Designing a minibinder against an Adineta steineri GHMP kinase domain protein

The target was the GHMP kinase C-terminal domain-containing protein from Adineta steineri.

Target sequence: MVSLVRTFIENNPHEGEQILNDIELCVDNMIEHPDEINQLFQRNQQLLKCIGVSIPEIDNIIETLLKKNISTKITGAGGGGCLIALTHSFTKEEILDLLKDHPIKSVQFVQCGVEGLKEEQTFFS

Starting minibinder sequence: SVLYRERFRLLPGSQLAIILLEGYNFEITETERDGTTRLTVRRINADGTPTLVVEYDANGADVVTEFRN

Structure prediction before any mutation:
């Protein structure tokens, strides 16, 4: 991911800078406006695709899930292979069935926001 | 220094799925810290070293990825 982004920026300095600025704004909105998170996931993924980090296999998965109003995006610090999806009330079995013809290794659910837990920072290094 | 940043908050009762693709080696670890459960996803590179992909807790995620020279 990082090397692909760097290559894109070097080849497209104006467009790359604009896309990175738009990504930063999108991320700020994900913190400030969690009630809009579905649309913001979709926007974030669109920007990631424009900067060259998405691949056809990922695009196919995202499109399949979007038909069920499941917003999906690439996640992580780089290297690819991990997606996150806002699955609403779908069960794991239903998600696996939707994706049965796609190259999926596994699906794991995270239940969020139930208890007002202490926030953890991600780390560098 | 940076700066693709992945941070978000989720409203109470939200459900998030982590979807792992074939062709990658992932390690998922569940840990508890100060009464908070964290789920950490790492990719295992070809040389056996782990790369942090993302960490989640009940409120969302906060991951910062470096894109600059």
């Amino acid at each position: 991911m990082v090397s692909l982004v760097r290559t894109f920026i070097e080849n497209n300095p104006h467009e790359g800078e604009q896309i990175l600025n738009d990504i930063e704004l999108c991320v700020d909105n994900m913190i400030e406006h969690p009630d809009e998170i579905n649309q913001l996931f979709q926007r974030n993924q669109q920007l990631l695709k424009c900067i060259g980090v998405s691949i056809p296999e990922i695009d196919n998965i995202i499109e399949t899930l979007l038909k069920k109003n499941i917003s999906t995006k690439i996640t992580g610090a780089g290297g690819g292979g991990c997606l996150i999806a806002l699955t609403h009330s779908f069960t794991k079995e239903e998600i696996l069935d939707l994706l049965k013809d796609h190259p999926i290794k596994s699906v794991q659910f995270v239940q969020c926001g139930v208890e007002g837990l202490k926030e953890e920072q991600t780390f560098f290094s | 220094s940076v700066l693709y940043r992945e941070r978000f908050r989720l409203l109470p009762g939200s459900q998030l799925a982590i979807i792992l693709l074939e062709g990658y080696n992932f390690e998922i670890t569940e840990t508890e810290r100060d009464g908070t459960t964290r789920l950490t996803v790492r990719r295992i590179n070809a040389d056996g070293t782990p790369t942090l992909v993302v960490e989640y807790d009940a409120n969302g995620a906060d991951v910062v990825t470096e894109f600059r020279n």

All structures and changes in binding described here were predicted by computation, and none was measured.

The first mutant carried Val41Ile, at a site in the binder's fourth strand where valine had no steady contact with the target. The calculation rated it level with the starting design. Isoleucine made no lasting contact either, so its extra methyl group probably had little to add, and the starting design was kept.

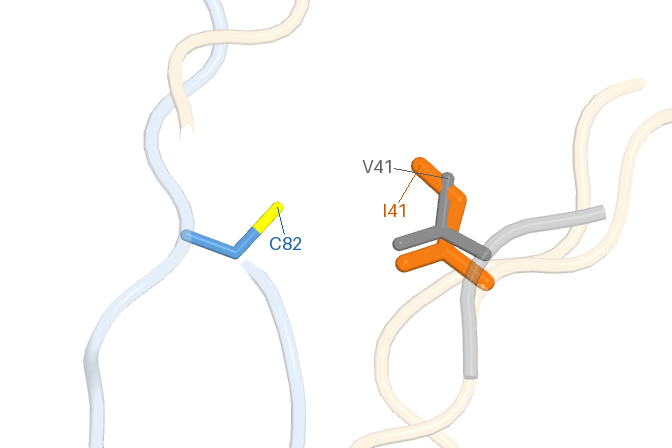
Val41Ile near target Cys82, with the old side chain in gray, the new one in orange and the target in blue. Each close-up shows one of several predicted models, with close polar atoms joined by dashes; the text goes by what most predictions agree on, which may be fewer bonds.

Next came Leu21Ser, Arg33Phe and Glu55Gln. Binder Leu21, in a loop, lay against target Ile58, Ile61, Gly81 and Leu83, while Arg33 was off the interface and Glu55 grazed target Gln121. The mutant was predicted to be tolerated, without a gain, and was set aside. Ser21 lost the hydrophobic contacts but kept its backbone hydrogen bond to target Gly81 and added one from its hydroxyl, which may have compensated. Neither of the other new residues engaged the target.

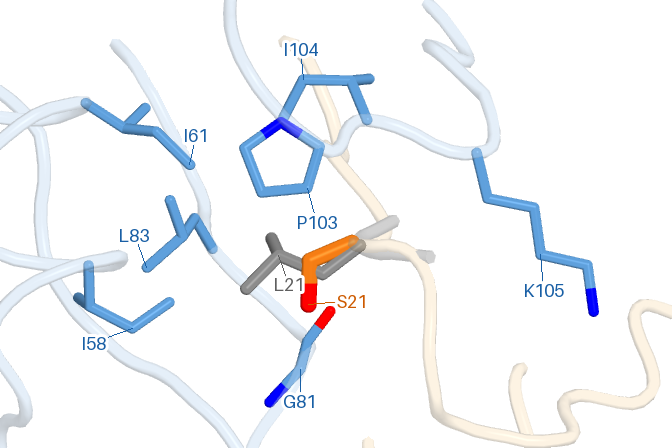
Leu21Ser with target Ile58, Ile61, Gly81 and Leu83.

Leu11Phe, Leu20Phe and Thr65Asp were tried together. Binder Leu11 rested on target Pro34 and Asp35, Leu20 met target Cys82 and paired with the backbone of Lys105 and Ser106, and Thr65 brushed target Gly76 and Ala77. The calculation was indifferent to this set. Phe11 kept the same partners, Phe20 also lay against target Ser106 and Gln108, and Asp65 hydrogen-bonded to the backbone of target Gly76 and Ala77. Hydrophobic contacts lost elsewhere may have offset these additions.

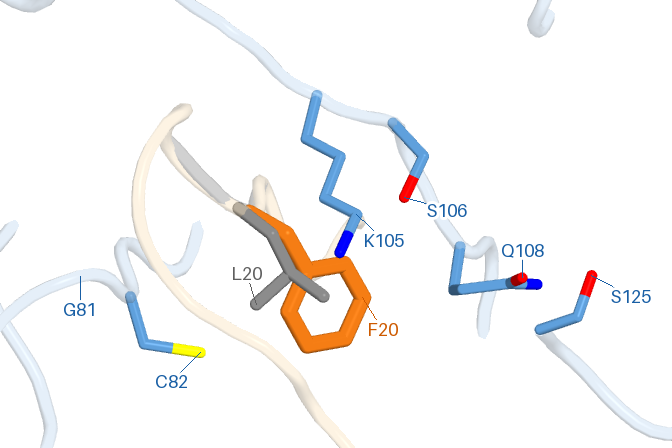
Leu20Phe with target Cys82, Lys105, Ser106 and Gln108.

Ser14Thr changed a residue in the binder's second strand whose backbone paired with target Cys112. It was neither favored nor disfavored relative to the starting design. Threonine kept the pairing, as would be expected of a bond that involves only main-chain atoms.

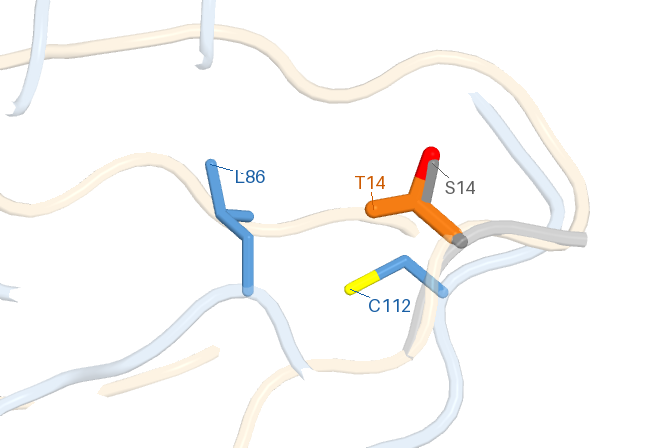
Ser14Thr beside target Leu86 and Cys112.

Further along that strand, Ile18Val shortened a residue that touched target Val110 and shared a backbone hydrogen bond with target Gln108. The edit was predicted to be neutral and was not adopted. Valine preserved the bond but no longer reached Val110, suggesting that this side-chain contact contributed little.

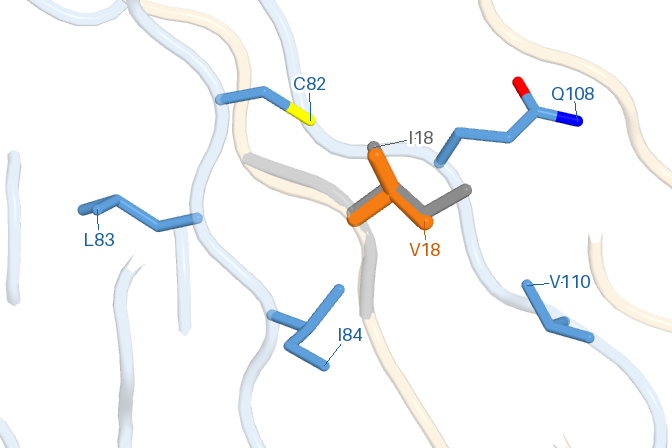
Ile18Val with target Ile84, Gln108 and Val110.

Another mutant combined Glu6Asp, Ile28Asn and Asn69Asp. Binder Glu6, in the first strand, formed a salt bridge with target Lys73 and a hydrogen bond with Thr75, while the other two sites only skimmed target Gln108 and Arg6, respectively. The result was a computed tie with the starting design. Although shorter, Asp6 retained both polar interactions, so either acidic side chain appeared able to serve the lysine. The other two sites stayed peripheral.

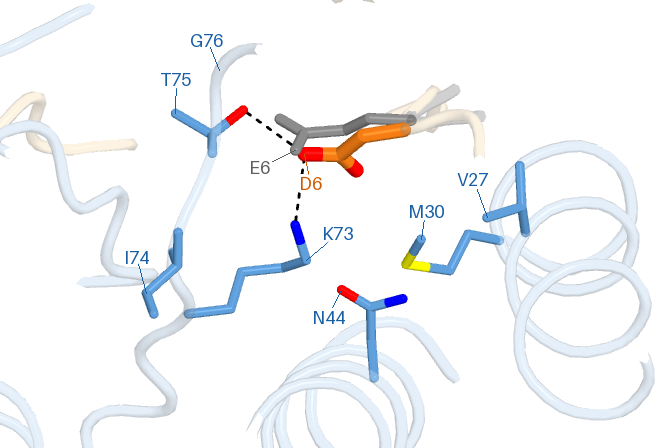
Glu6Asp with target Asn44, Lys73 and Thr75.

Ser14Glu put a charge on the binder residue that paired with target Cys112. The calculation found it tolerated, with no advantage. The backbone bond persisted and the carboxylate found no partner, while a few first-strand contacts dropped away. As with threonine, the main chain seemed to be what mattered here.

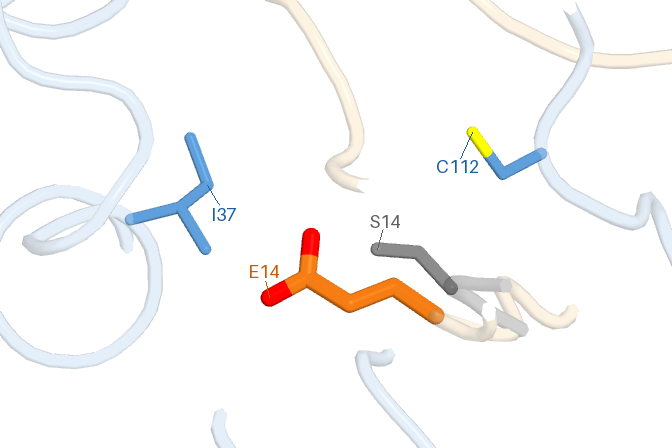
Ser14Glu beside target Ile37 and Cys112.

Gln15Asn, Phe26Tyr and Arg33Lys followed. Binder Gln15, in the second strand, hydrogen-bonded to target Thr87 and the backbone of His88 and Phe90, and leaned on Phe109. Binder Phe26 touched target Gly81, and Arg33 had no partner. Predicted binding was essentially unchanged, leaving the starting design in place. Asn15 kept the backbone pairing with target Thr87 and the bond to His88, lost Phe90 and Phe109, and picked up Gln111. Binder Tyr26 bonded to the backbone of target Gly81 and met Lys105. The exchange seems to have been roughly even.

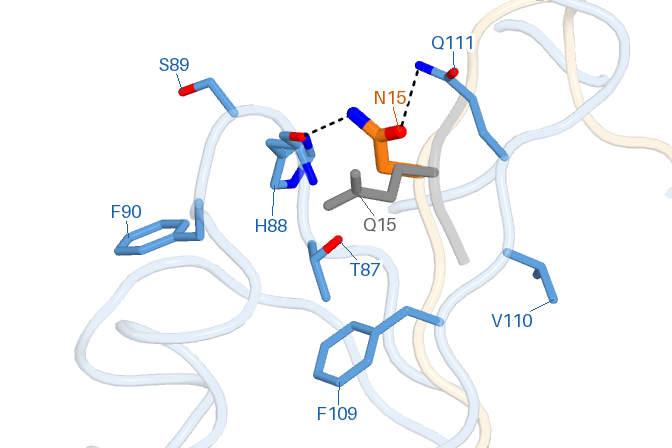
Gln15Asn with target Thr87, His88, Phe90, Phe109 and Gln111.

Arg43Ser replaced a fourth-strand arginine that hydrogen-bonded to the backbone of target Gly78 and lay against Gly79. This edit was favored by the calculation, and the mutant became the best design so far. Serine touched target Gly80 and bonded to its backbone, while binder Tyr4 gained contact with target Gly76 and Ala77. A glycine-rich loop presents mostly backbone, and a short side chain probably fitted beside it more easily than a long, charged one.

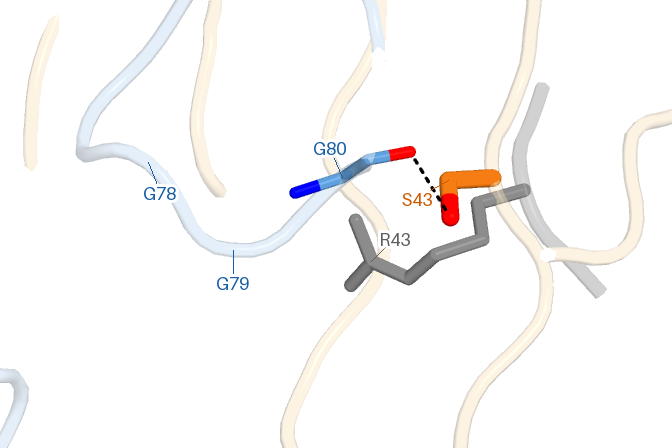
Arg43Ser beside target Gly78, Gly79 and Gly80.

Onto that design went Leu3Ile, Ser43Lys and Asp57Phe. Binder Leu3 had no steady partner, Ser43 held its bond to target Gly80, and Asp57 lightly touched target Cys112 and Gly113. The combination was predicted to be severely damaging and was dropped. Lys43 lost the hydrogen bond and only skimmed the loop, while Ile3 and Phe57 made no stable contact. Returning a long, positive side chain to position 43 was a plausible cause, though the phenylalanine or isoleucine could have contributed.

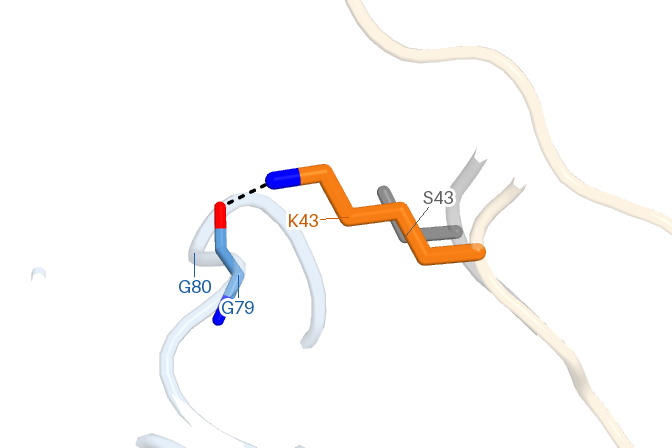
Ser43Lys beside target Gly79 and Gly80.

The next mutant carried Phe8Arg, Ala17Leu and Asp47Glu. Binder Phe8, in the first strand, sat among target Met30, Ile37, Phe41 and Ile84. Binder Ala17 paired with the backbone of target Ala85 and touched Phe109, and Asp47 lay in a binder loop without contacts. The calculation strongly disfavored this set, so it too was discarded. The binder shifted on the target. Arg8 kept only Phe41 of its hydrophobic partners and came close to the like charge of target Lys73, while Leu17 pressed on target Ala85, Thr87, Ile95 and Phe109. Charge in a greasy patch was a likely problem, but the bulkier leucine may also have displaced the strand.

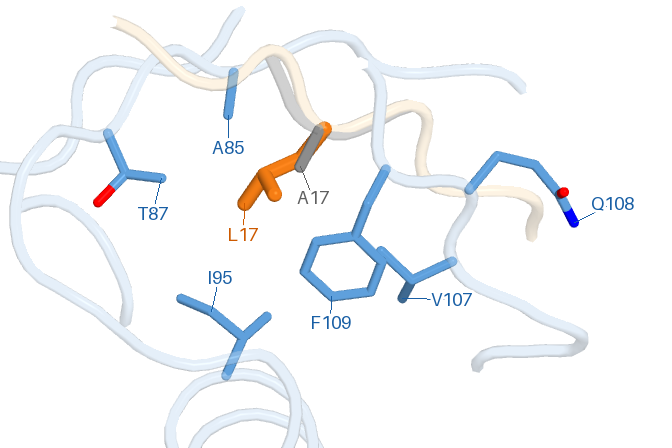
Ala17Leu with target Ala85, Thr87, Ile95 and Phe109.

Gln15Glu, Ser43Ala and Tyr56Ser altered the binder's hydrogen-bond network around target Thr87, its bond to Gly80 and its fifth-strand contact with Val110, respectively. Together they were predicted to be tolerated but no improvement, and were not kept. Glu15 bonded to target Thr87 and Gln111, Ser56 bonded to the backbone of target Gln111 and Gly113, and Ala43 just grazed target Gly78. Since alanine has no hydroxyl, small size may have mattered more at position 43 than the hydrogen bond.

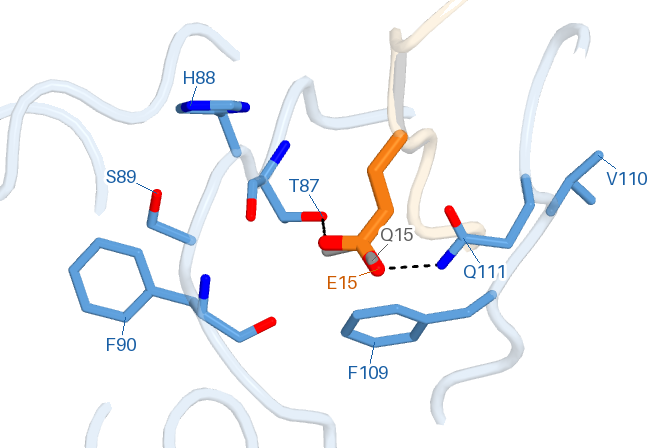
Gln15Glu with target Thr87, His88, Phe109 and Gln111.

Ile18Val then reappeared with Asn45Asp and Ala58Glu. In the best design so far, binder Ile18 lay against target Gln108 and paired with its backbone, Asn45 had no steady contact, and Ala58 brushed target Gly113. This mutant was predicted to be advantageous, and all three edits were carried forward. Val18 kept only the backbone bond, and neither acid gained a partner, so the local contacts did not explain the improvement. Ile18Val alone had been neutral in the starting design, which hints at a role for the added negative charge or for the combination.

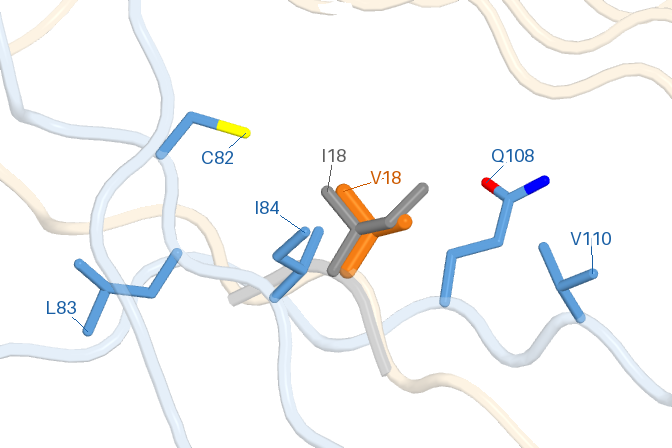
Ile18Val with target Cys82, Leu83, Ile84, Gln108 and Val110.

Val2Asp, Phe8Leu and Thr65Ser were made on this new background. Binder Val2 had no steady partner, Phe8 occupied its hydrophobic patch, and Thr65, in the sixth strand, touched target Thr75 and bonded to the backbone of Gly76. The calculation showed no real preference, and the edits were left behind. Leu8 still met target Met30, Ile37 and Phe41, though not Ile84, and Ser65 retained only target Thr75. Unlike arginine, leucine preserved the nonpolar character of position 8, which was probably enough.

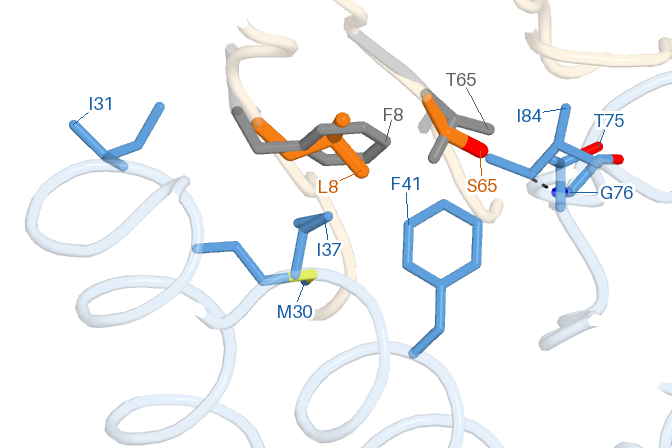
Phe8Leu and Thr65Ser with target Met30, Ile37, Phe41, Thr75, Gly76 and Ile84.

Val2Asp was also combined with Leu20Pro and Pro50Leu. Of the old binder residues, only Leu20 engaged the target, touching Cys82 and pairing with the backbone of Lys105 and Ser106. The calculation favored the mutant, making it the best design so far. Pro20, which has no amide hydrogen to donate, kept only the bond to target Lys105. Leu50, in the fifth strand, gained contact with target Gly80, and Asp2 grazed target Met1. Proline may have stiffened the end of the second strand, or leucine may have improved the fit at the glycine-rich loop, but no edit was tested alone.

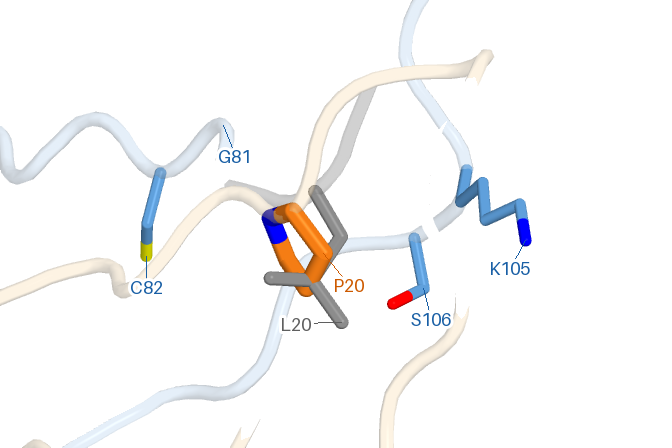
Leu20Pro with target Gly81, Cys82, Lys105 and Ser106.

Arg9Met replaced a first-strand residue that by then made only glancing contact with target Met30 and Pro34. It was predicted to make no appreciable difference and was not retained. Methionine brushed the same residues plus target Ile31, apparently too loosely for its hydrophobicity to count.

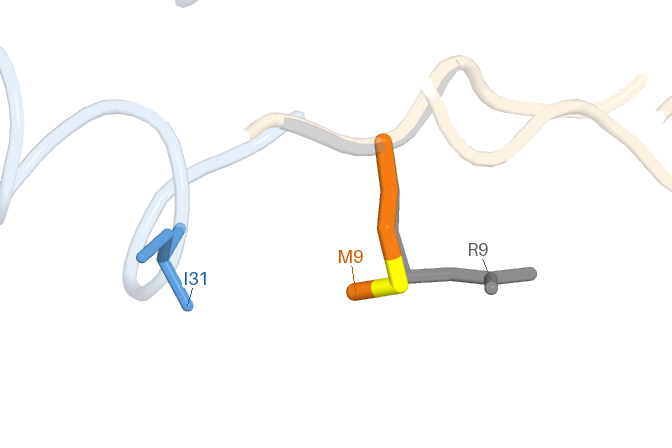
Arg9Met near target Ile31.

Pro20Phe exchanged the binder proline whose backbone bonded to target Lys105. This was computed to be tolerated, without benefit, so proline stayed. Phenylalanine restored the backbone bond to target Ser106 and lay against Cys82, Ser106, Val107 and Gln108. Those extra contacts may have balanced a loss of rigidity, or position 20 may simply have been permissive, as the earlier mutant containing Leu20Phe also suggested.

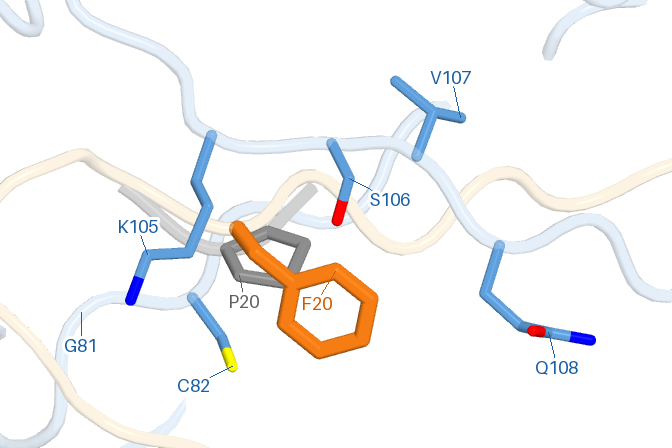
Pro20Phe with target Cys82, Lys105, Ser106, Val107 and Gln108.

The overall best design carried Val2Asp, Ile18Val, Leu20Pro, Arg43Ser, Asn45Asp, Pro50Leu and Ala58Glu. It was strongly favored by the calculation over the starting design, and its interface was predicted with confidence.

Final sequence: SDLYRERFRLLPGSQLAVIPLEGYNFEITETERDGTTRLTVRSIDADGTLTLVVEYDENGADVVTEFRN

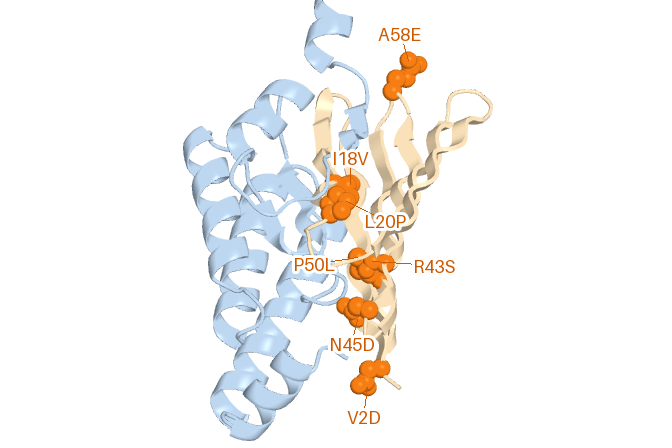
The final complex, with the target in pale blue, the binder in pale orange and the side chains that differ from the start as orange spheres.

Taken together, the predictions favored a binder whose second strand, positions 13 to 20, hydrogen-bonded through its backbone to target Leu83, Ala85 and Thr87 on one side and to the stretch from Lys105 to Cys112 on the other. Binder positions 14, 18 and 20 accepted different side chains while most of that pairing survived. Position 15 suited a polar residue able to bond around target Thr87, position 8 a hydrophobic one such as phenylalanine or leucine against target Met30, Ile37 and Phe41, and position 6 an acid facing target Lys73.

The clearest predicted gain came beside the target's glycine-rich loop, from a small residue at binder position 43. In the final model, binder Ser43, Asp45 and Leu50 all met target Gly80, although the latter two were favored only as parts of combined edits. The predictions argued against a long, positive side chain at position 43 and, less certainly because the edits were never isolated, against arginine at position 8 or bulky replacements at positions 17 and 57.